Binding the basic helix and strand edge of UPF0102 protein COT45_02240

The target was UPF0102 protein COT45_02240, from a bacterium of the candidate phyla; the sequence may be one domain of it. The binder was a 64-residue minibinder built from three helices.

Target sequence: MDTRRQFGIGGEEKASGFLRNKGYCILDRNYRRKGGEVDIVCEKKGTVVFVEVKRRKTDLFGEPFEAVDERKRRRIARNAKRWLYEKKLLGKCDVRFDIVSIIQRNGREEIAHIEDAFRP

Starting design: MERKYTREEREALLERAAKSDGAEALALYKKLDELLDSGQLTEAEARRAQQYFWLHALTEGDDQ

This is the structural model for those sequences.
């Protein structure tokens, strides 16, 4: 099996490691339900954080950090509610939505963590 | 004088609002907003209520 075909999986693993190093506890990964998925669910100091991992492979031109479009925000939020309901946490904990952006540049990875990224 | 809610009552109200949809959810978040306006929510409770109101508003729009 060519490990280069699984490069995308490495990105999420890197995001998980980055979050752990920042003191987050990983609660779930690749939570999938109808209409979408949440890449990482983690927790820190009682706040449950739903994380979208954005990956870019271009080496040449950085762009401003991407916003998650409105339709995708709705899908992630719906799946977050479902996760909270399943864990019996809905309404019982603080919640936050973050983006972890991973940019590949000439064999290096640059990771940015945007906290509370879904609020207008 | 407006009725004062206990901490347990405020937590139950938020939990119920978070689990509801449609008209019931709207009524419950309106009640939470009234408690906020009258100073009955702690800052942490107000922040959490706002988080779940935003989450409700975002997900309710998709039912259309």
């Amino acid at each position: 099996m060519d490990t280069r075909r699984q490069f995308g999986i490495g990105g999420e693993e890197k995001a998980s490691g980055f979050l752990r190093n920042k003191g987050y506890c990983i609660l779930d990964r690749n939570y999938r339900r109808k209409g979408g998925e949440v890449d990482i669910v983690c927790e820190k100091k009682g706040t449950v954080v739903f994380v979208e991992v954005k990956r870019r492979k271009t080496d040449l031109f950085g762009e401003p950090f991407e916003a998650v479009d409105e339709r995708k925000r709705r899908r992630i939020a719906r799946n977050a509610k479902r996760w909270l309901y399943e864990k019996k946490l809905l309404g019982k904990c603080d919640v936050r939505f973050d983006i972890v952006s991973i940019i590949q540049r000439n064999g290096r990875e640059e990771i940015a963590h945007i906290e509370d990224a879904f609020r207008p | 004088m407006e009725r004062k809610y206990t901490r347990e009552e405020r937590e139950a109200l938020l939990e119920r609002a978070a689990k509801s949809d449609g008209a019931e959810a709207l009524a419950l978040y309106k009640k939470l907003d009234e408690l906020l306006d009258s100073g009955q929510l702690t800052e942490a409770e107000a922040r959490r209520a706002q988080q779940y109101f935003w989450l409700h508003a975002l997900t309710e729009g998709d039912d259309q």

The starting design sat across three neighboring features of the target: a helix rich in basic residues (R73, A77, R78, K81), the loop from L89 to D94 with the strand residues V95 and F97 after it, and the tail residues F118 and R119. Helix 3 of the binder made most of the contacts. Its R48, Q51 and Y52 met the loop and strand, W54 and L55 covered F97, and T59 and D62 reached the basic helix. Helix 1 added E15 at K92, and A18 and K19 on L90. The structures and binding effects described here were all computed, and only experiments could confirm them.

Design 1. The mutations were A to S at position 18, R to L at position 48 and Q to N at position 51. In the starting design, A18 lay on the target's L90, R48 paired with D94 and hydrogen-bonded to the backbone of K92, and Q51 hydrogen-bonded to the backbone of V95. Should the binder carry all three, its affinity for the target was predicted to fall sharply. The model could not place the variant with confidence, so no new contacts can be read. Leucine cannot pair with D94, which may be part of the reason, but the three changes were not separated.

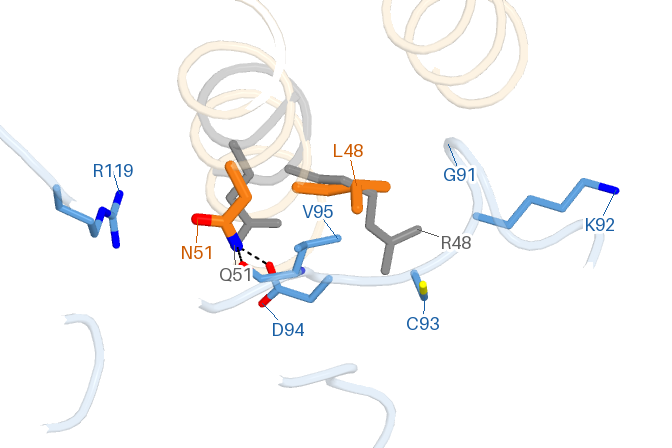
Q to N at position 51 and R to L at position 48, old side chains in gray and new ones in orange, near the target's K92, C93, D94 and V95 in blue. Only one of the repeated predictions is pictured each time, with dashes for its possible hydrogen bonds; only those that persist from model to model count as bonds in the text.

Design 2. The mutation was Q to D at position 50, on helix 3, where glutamine had no lasting contact with the target. This binder was predicted to bind more strongly than the running best, and it became the new one. D50 formed a salt bridge with the target's R119, and the binder's D63 formed another with R78. Opposite charges probably account for the gain.

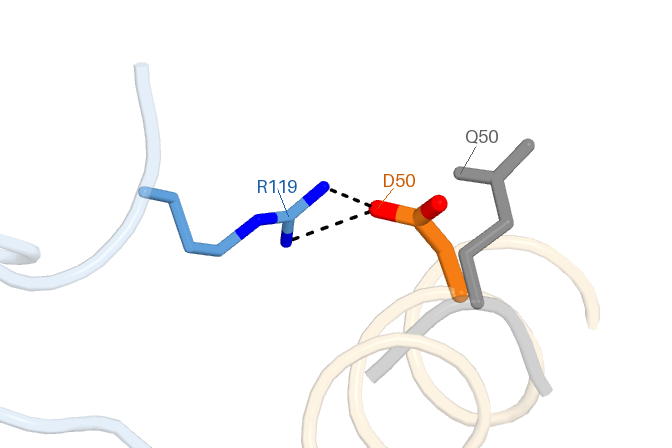
Q to D at position 50, beside the target's R119.

Design 3. The mutation was Y to H at position 52. The tyrosine lay against L90, G91 and V95 of the target and hydrogen-bonded to the backbone of G91 and C93. Carrying histidine, the binder was predicted to form a far weaker interaction than that of the running best, which stayed as it was. No reliable pose emerged. The smaller, more polar ring probably covered this mostly nonpolar surface less well.

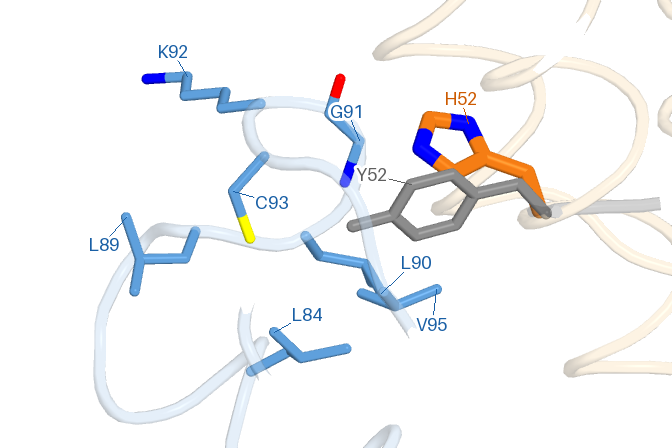
Y to H at position 52, laid onto the earlier pose near the target's L90, G91, C93 and V95.

Design 4. The mutation was R to Q at position 48, replacing the arginine that paired with D94, lay on C93 and hydrogen-bonded to the backbone of K92. Should the binder carry glutamine here, its affinity was predicted to fall sharply, and the running best was kept. The modelled pose was again unreliable. Glutamine is polar but uncharged, so the likely loss was the charge pairing with D94.

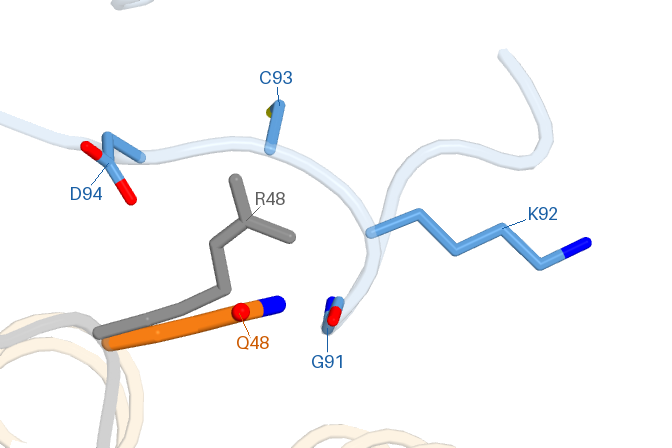
R to Q at position 48, laid onto the earlier pose near the target's K92, C93 and D94.

Design 5. The mutations were Y to A at position 52 and W to N at position 54. Y52 held the loop as before, while W54 now rested on the target's R119 and P120. This binder was predicted to bind much more weakly than the running best, which did not change. Its pose could not be trusted. Two large aromatic side chains had given way to small ones, probably stripping away contact surface, though their shares cannot be told apart.

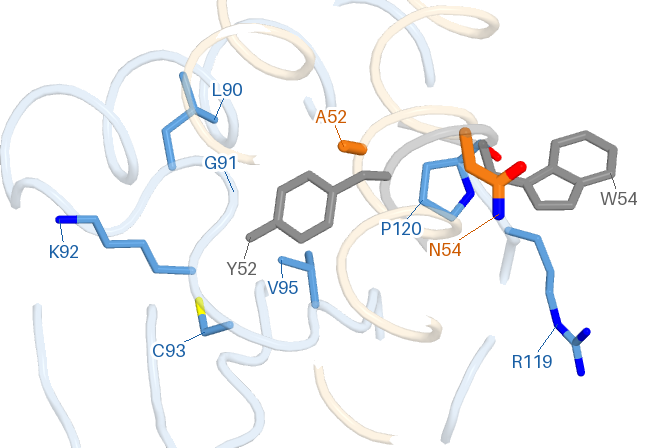
Y to A at position 52 and W to N at position 54, near the target's L90, G91, V95, R119 and P120.

Design 6. The mutations were K to R at position 19, on helix 1 against L90, and D to Q at position 50, where the aspartate paired with R119. Carrying both, the binder was predicted to form a weaker interaction than that of the running best, which was retained. R19 still lay on L90, but Q50 had no lasting contact, and the salt bridge from the binder's E15 to K92 also disappeared. Losing the charge at position 50 is the likelier cause, since design 2 had gained from adding it alone.

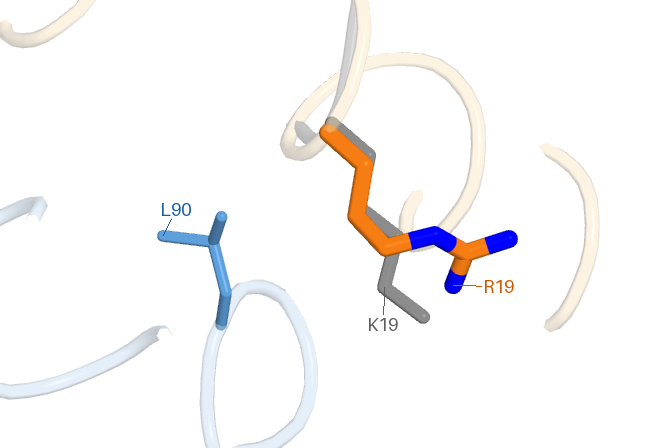
K to R at position 19, near the target's L90.

Design 7. The mutations were L to I at position 14, on helix 1 at the margin of G91, and A to K at position 57, on helix 3 with no lasting contact. Should the binder carry both, its affinity was predicted to rise, and this design became the running best. I14 still only grazed G91, and K57 touched nothing steadily. R48 now also lay on K92, and L58 on R73, while the D63 salt bridge with R78 was lost. These small shifts do not clearly explain the gain.

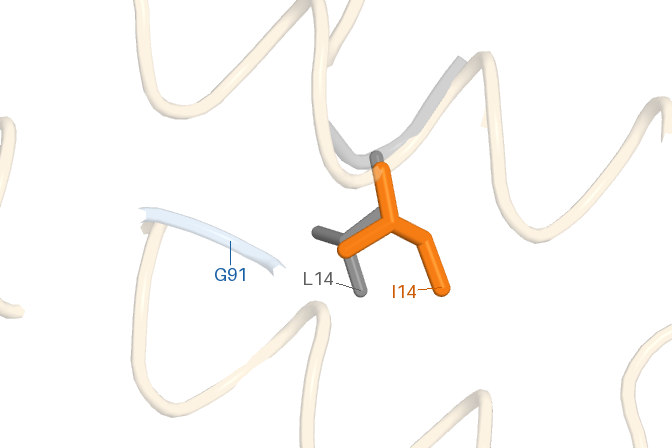
L to I at position 14, near the target's G91.

Design 8. The mutation was T to V at position 59. The threonine lay on A77, R78 and K81 of the basic helix and hydrogen-bonded to K81. This binder was predicted to bind about as strongly as the running best, which was not replaced. V59 kept A77 and R78 but lost the hydrogen bond, and L55 no longer reached K81. A new salt bridge between the binder's D21 and K81 may have offset the losses.

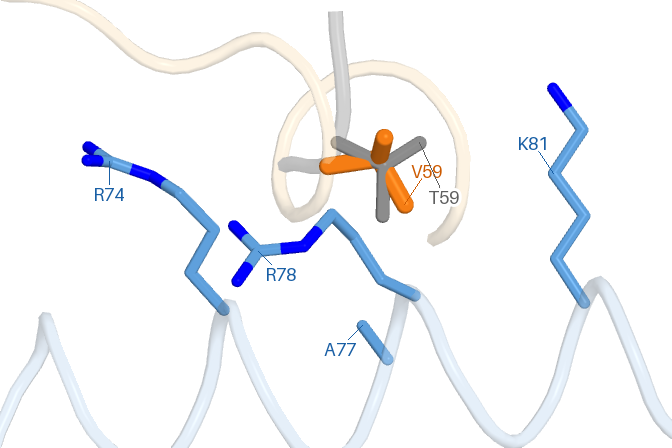
T to V at position 59, near the target's A77, R78 and K81.

Design 9. The mutation was E to G at position 11, on helix 1, away from any steady contact. Carrying it, the binder was predicted to form an interaction that roughly matched that of the running best, which was kept. E15 moved from its salt bridge with K92 to a contact with G91, and R48 no longer lay on K92. A site this remote from the target probably mattered little to binding.

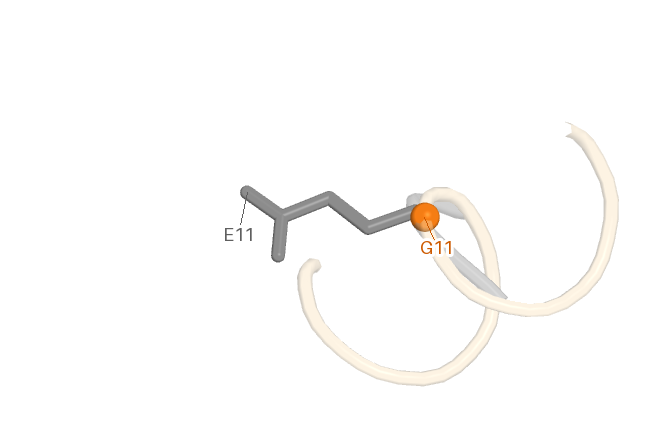
E to G at position 11, with no target residue close enough to be drawn.

Design 10. The mutation was H to V at position 56, on helix 3, where histidine had no steady target contact. Should the binder carry valine here, its affinity was predicted to fall sharply, and the running best stood. The only contact lost was R48 against K92, which design 9 had also lost without harm. The contacts therefore leave this result unexplained.

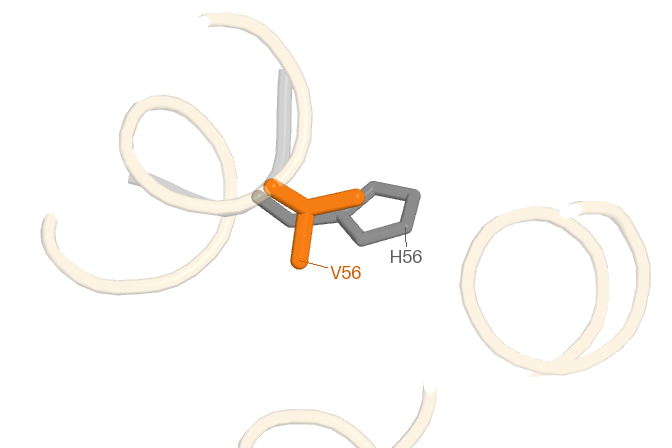
H to V at position 56, with no target residue close enough to be drawn.

Design 11. The mutations were K to E at position 19, on L90; S to A at position 38, on helix 2 and clear of the target; and L to M at position 58, where leucine lay on R73, R74 and A77. This binder was predicted to bind more strongly than the running best and replaced it. E19 stayed on L90. M58 kept R73 and R74, and its backbone hydrogen-bonded to R74. D21 paired with K81, while E15 gave up its salt bridge with K92 for contact with G91, and T59 lost its hydrogen bond to K81. The D21 pairing may have helped, but no single mutation can be credited.

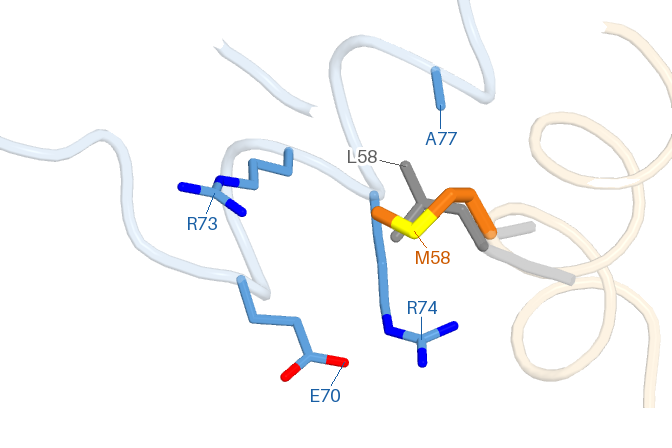
L to M at position 58, near the target's R73, R74 and A77.

Design 12. The mutations were Q to D at position 51, where glutamine met D94 and V95, and L to H at position 55, where leucine lay on A77, K81 and F97. Carrying both, the binder was predicted to form a far weaker interaction than that of the running best, which stayed in place. The binder settled in a different pose, with D51 paired to R74 and H55 without steady contact. An acid beside D94 was probably unwelcome in the old pose, though the leucine was lost at the same time.

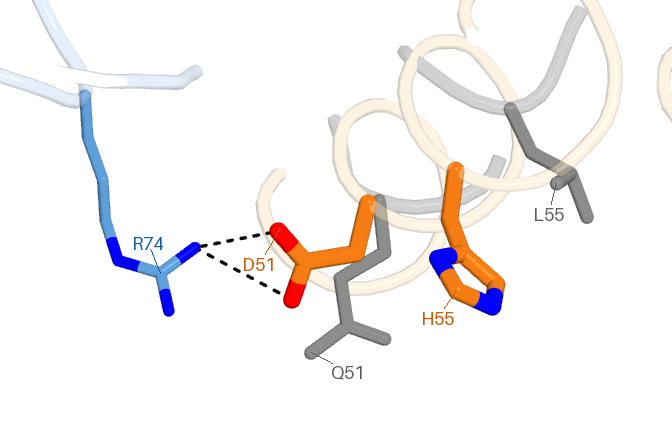
Q to D at position 51 and L to H at position 55, with the old binder laid onto the new pose near the target's R74.

Design 13. The mutations were S to Y at position 20, in a loop near K81; R to E at position 48, at D94; and Q to H at position 51, at D94 and V95. Should the binder carry all three, its affinity was predicted to fall sharply, so the running best was unchanged. No dependable pose was found. Glutamate would repel D94 where arginine had attracted it, a likely contributor among the three.

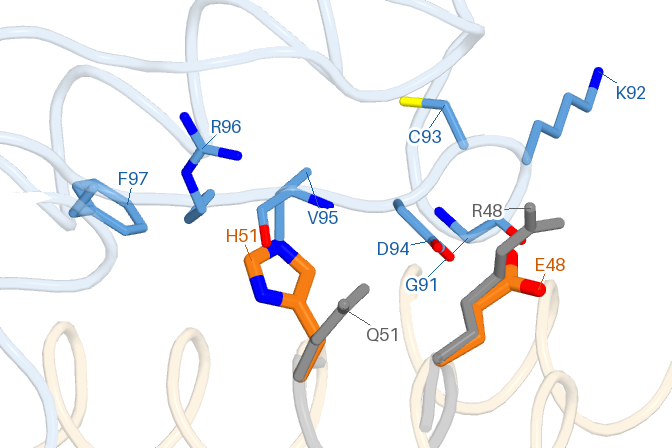
Q to H at position 51 and R to E at position 48, laid onto the earlier pose near the target's K92, C93, D94 and V95.

Design 14. The mutation was M to D at position 58, replacing the methionine that lay on R73 and R74. This binder was predicted to bind much more weakly than the running best, which was kept. D58 only grazed R74 and A77. Nearby, D62 gained a salt bridge with R74, and Y52 exchanged V95 for L84. Aspartate is probably too short to replace the methionine's contacts.

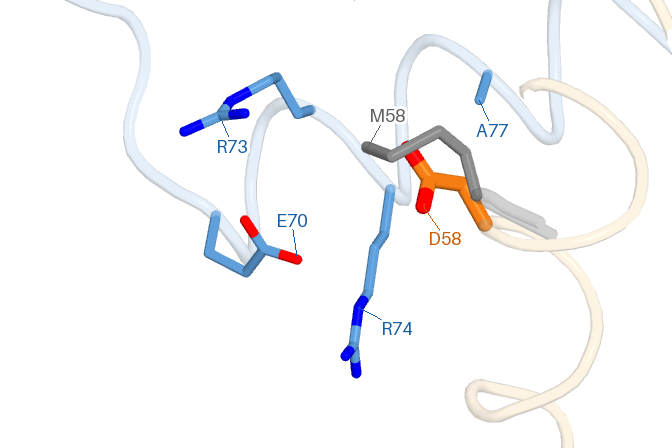
M to D at position 58, near the target's R73, R74 and A77.

Design 15. The mutations were I to A at position 14, on G91; Y to E at position 52, on L90, G91 and V95; and L to N at position 55, on A77, K81 and F97. Carrying all three, the binder was predicted to form a far weaker interaction than that of the running best, which remained. The pose was not reliable. Each change removed nonpolar surface, a plausible shared cause.

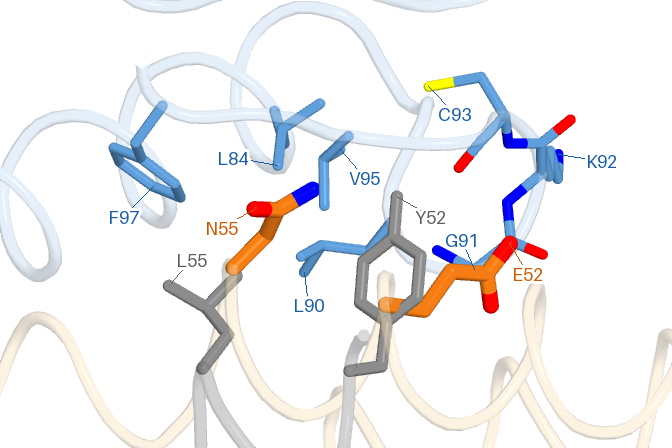
Y to E at position 52 and L to N at position 55, laid onto the earlier pose near the target's L90, G91, V95 and F97.

Design 16. The mutations were D to A at position 33, on helix 2 and clear of the target, and M to E at position 58, on R73 and R74. Should the binder carry both, its affinity was predicted to hold about steady, and the running best was not replaced. E58 formed a salt bridge with R73 and lay on A77. Glutamate is longer than aspartate, which may be why it found a partner here.

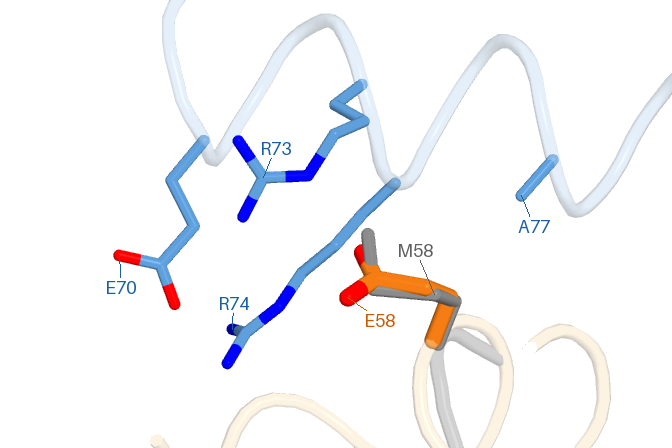
M to E at position 58, near the target's R73, R74 and A77.

The best design overall was design 11, which carried D50, I14, K57, E19, A38 and M58. It was predicted to bind far more strongly than the starting design, in a confidently modelled pose.

Final design: MERKYTREEREALIERAAESDGAEALALYKKLDELLDAGQLTEAEARRADQYFWLHKMTEGDDQ

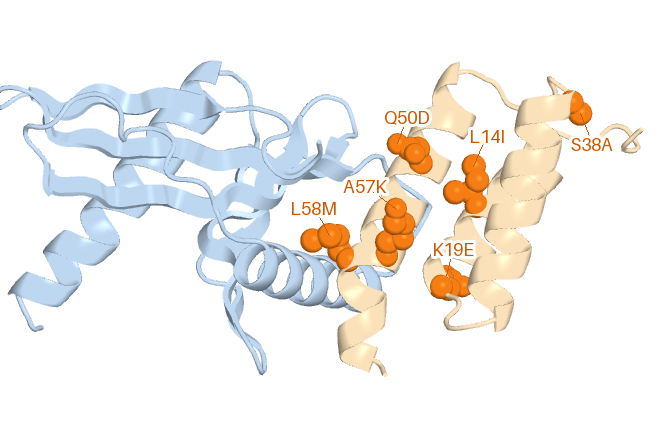
The whole final complex, target in pale blue and binder in pale orange, with the side chains that differ from the start as orange spheres.

The predictions favor a binder that matches each part of this surface in kind. At the loop, position 48 wants arginine for D94 and the K92 backbone: glutamine alone failed there, and leucine and glutamate failed in company. Position 52 wants tyrosine, since histidine alone was costly. Glutamine at 51, tryptophan at 54 and leucine at 55 are best kept, though their replacements were tried only alongside other changes.

Facing the basic residues, acids help when they can reach a partner. Aspartate at 50 suits R119. Position 58 accepts methionine or, as tested with a second change, glutamate, but not the shorter aspartate. Valine is tolerated at 59. What to avoid is small or polar side chains where the nonpolar contacts lie, and acids beside D94. Position 56 adds a caution: a residue without target contacts can still matter, for reasons the contacts do not show.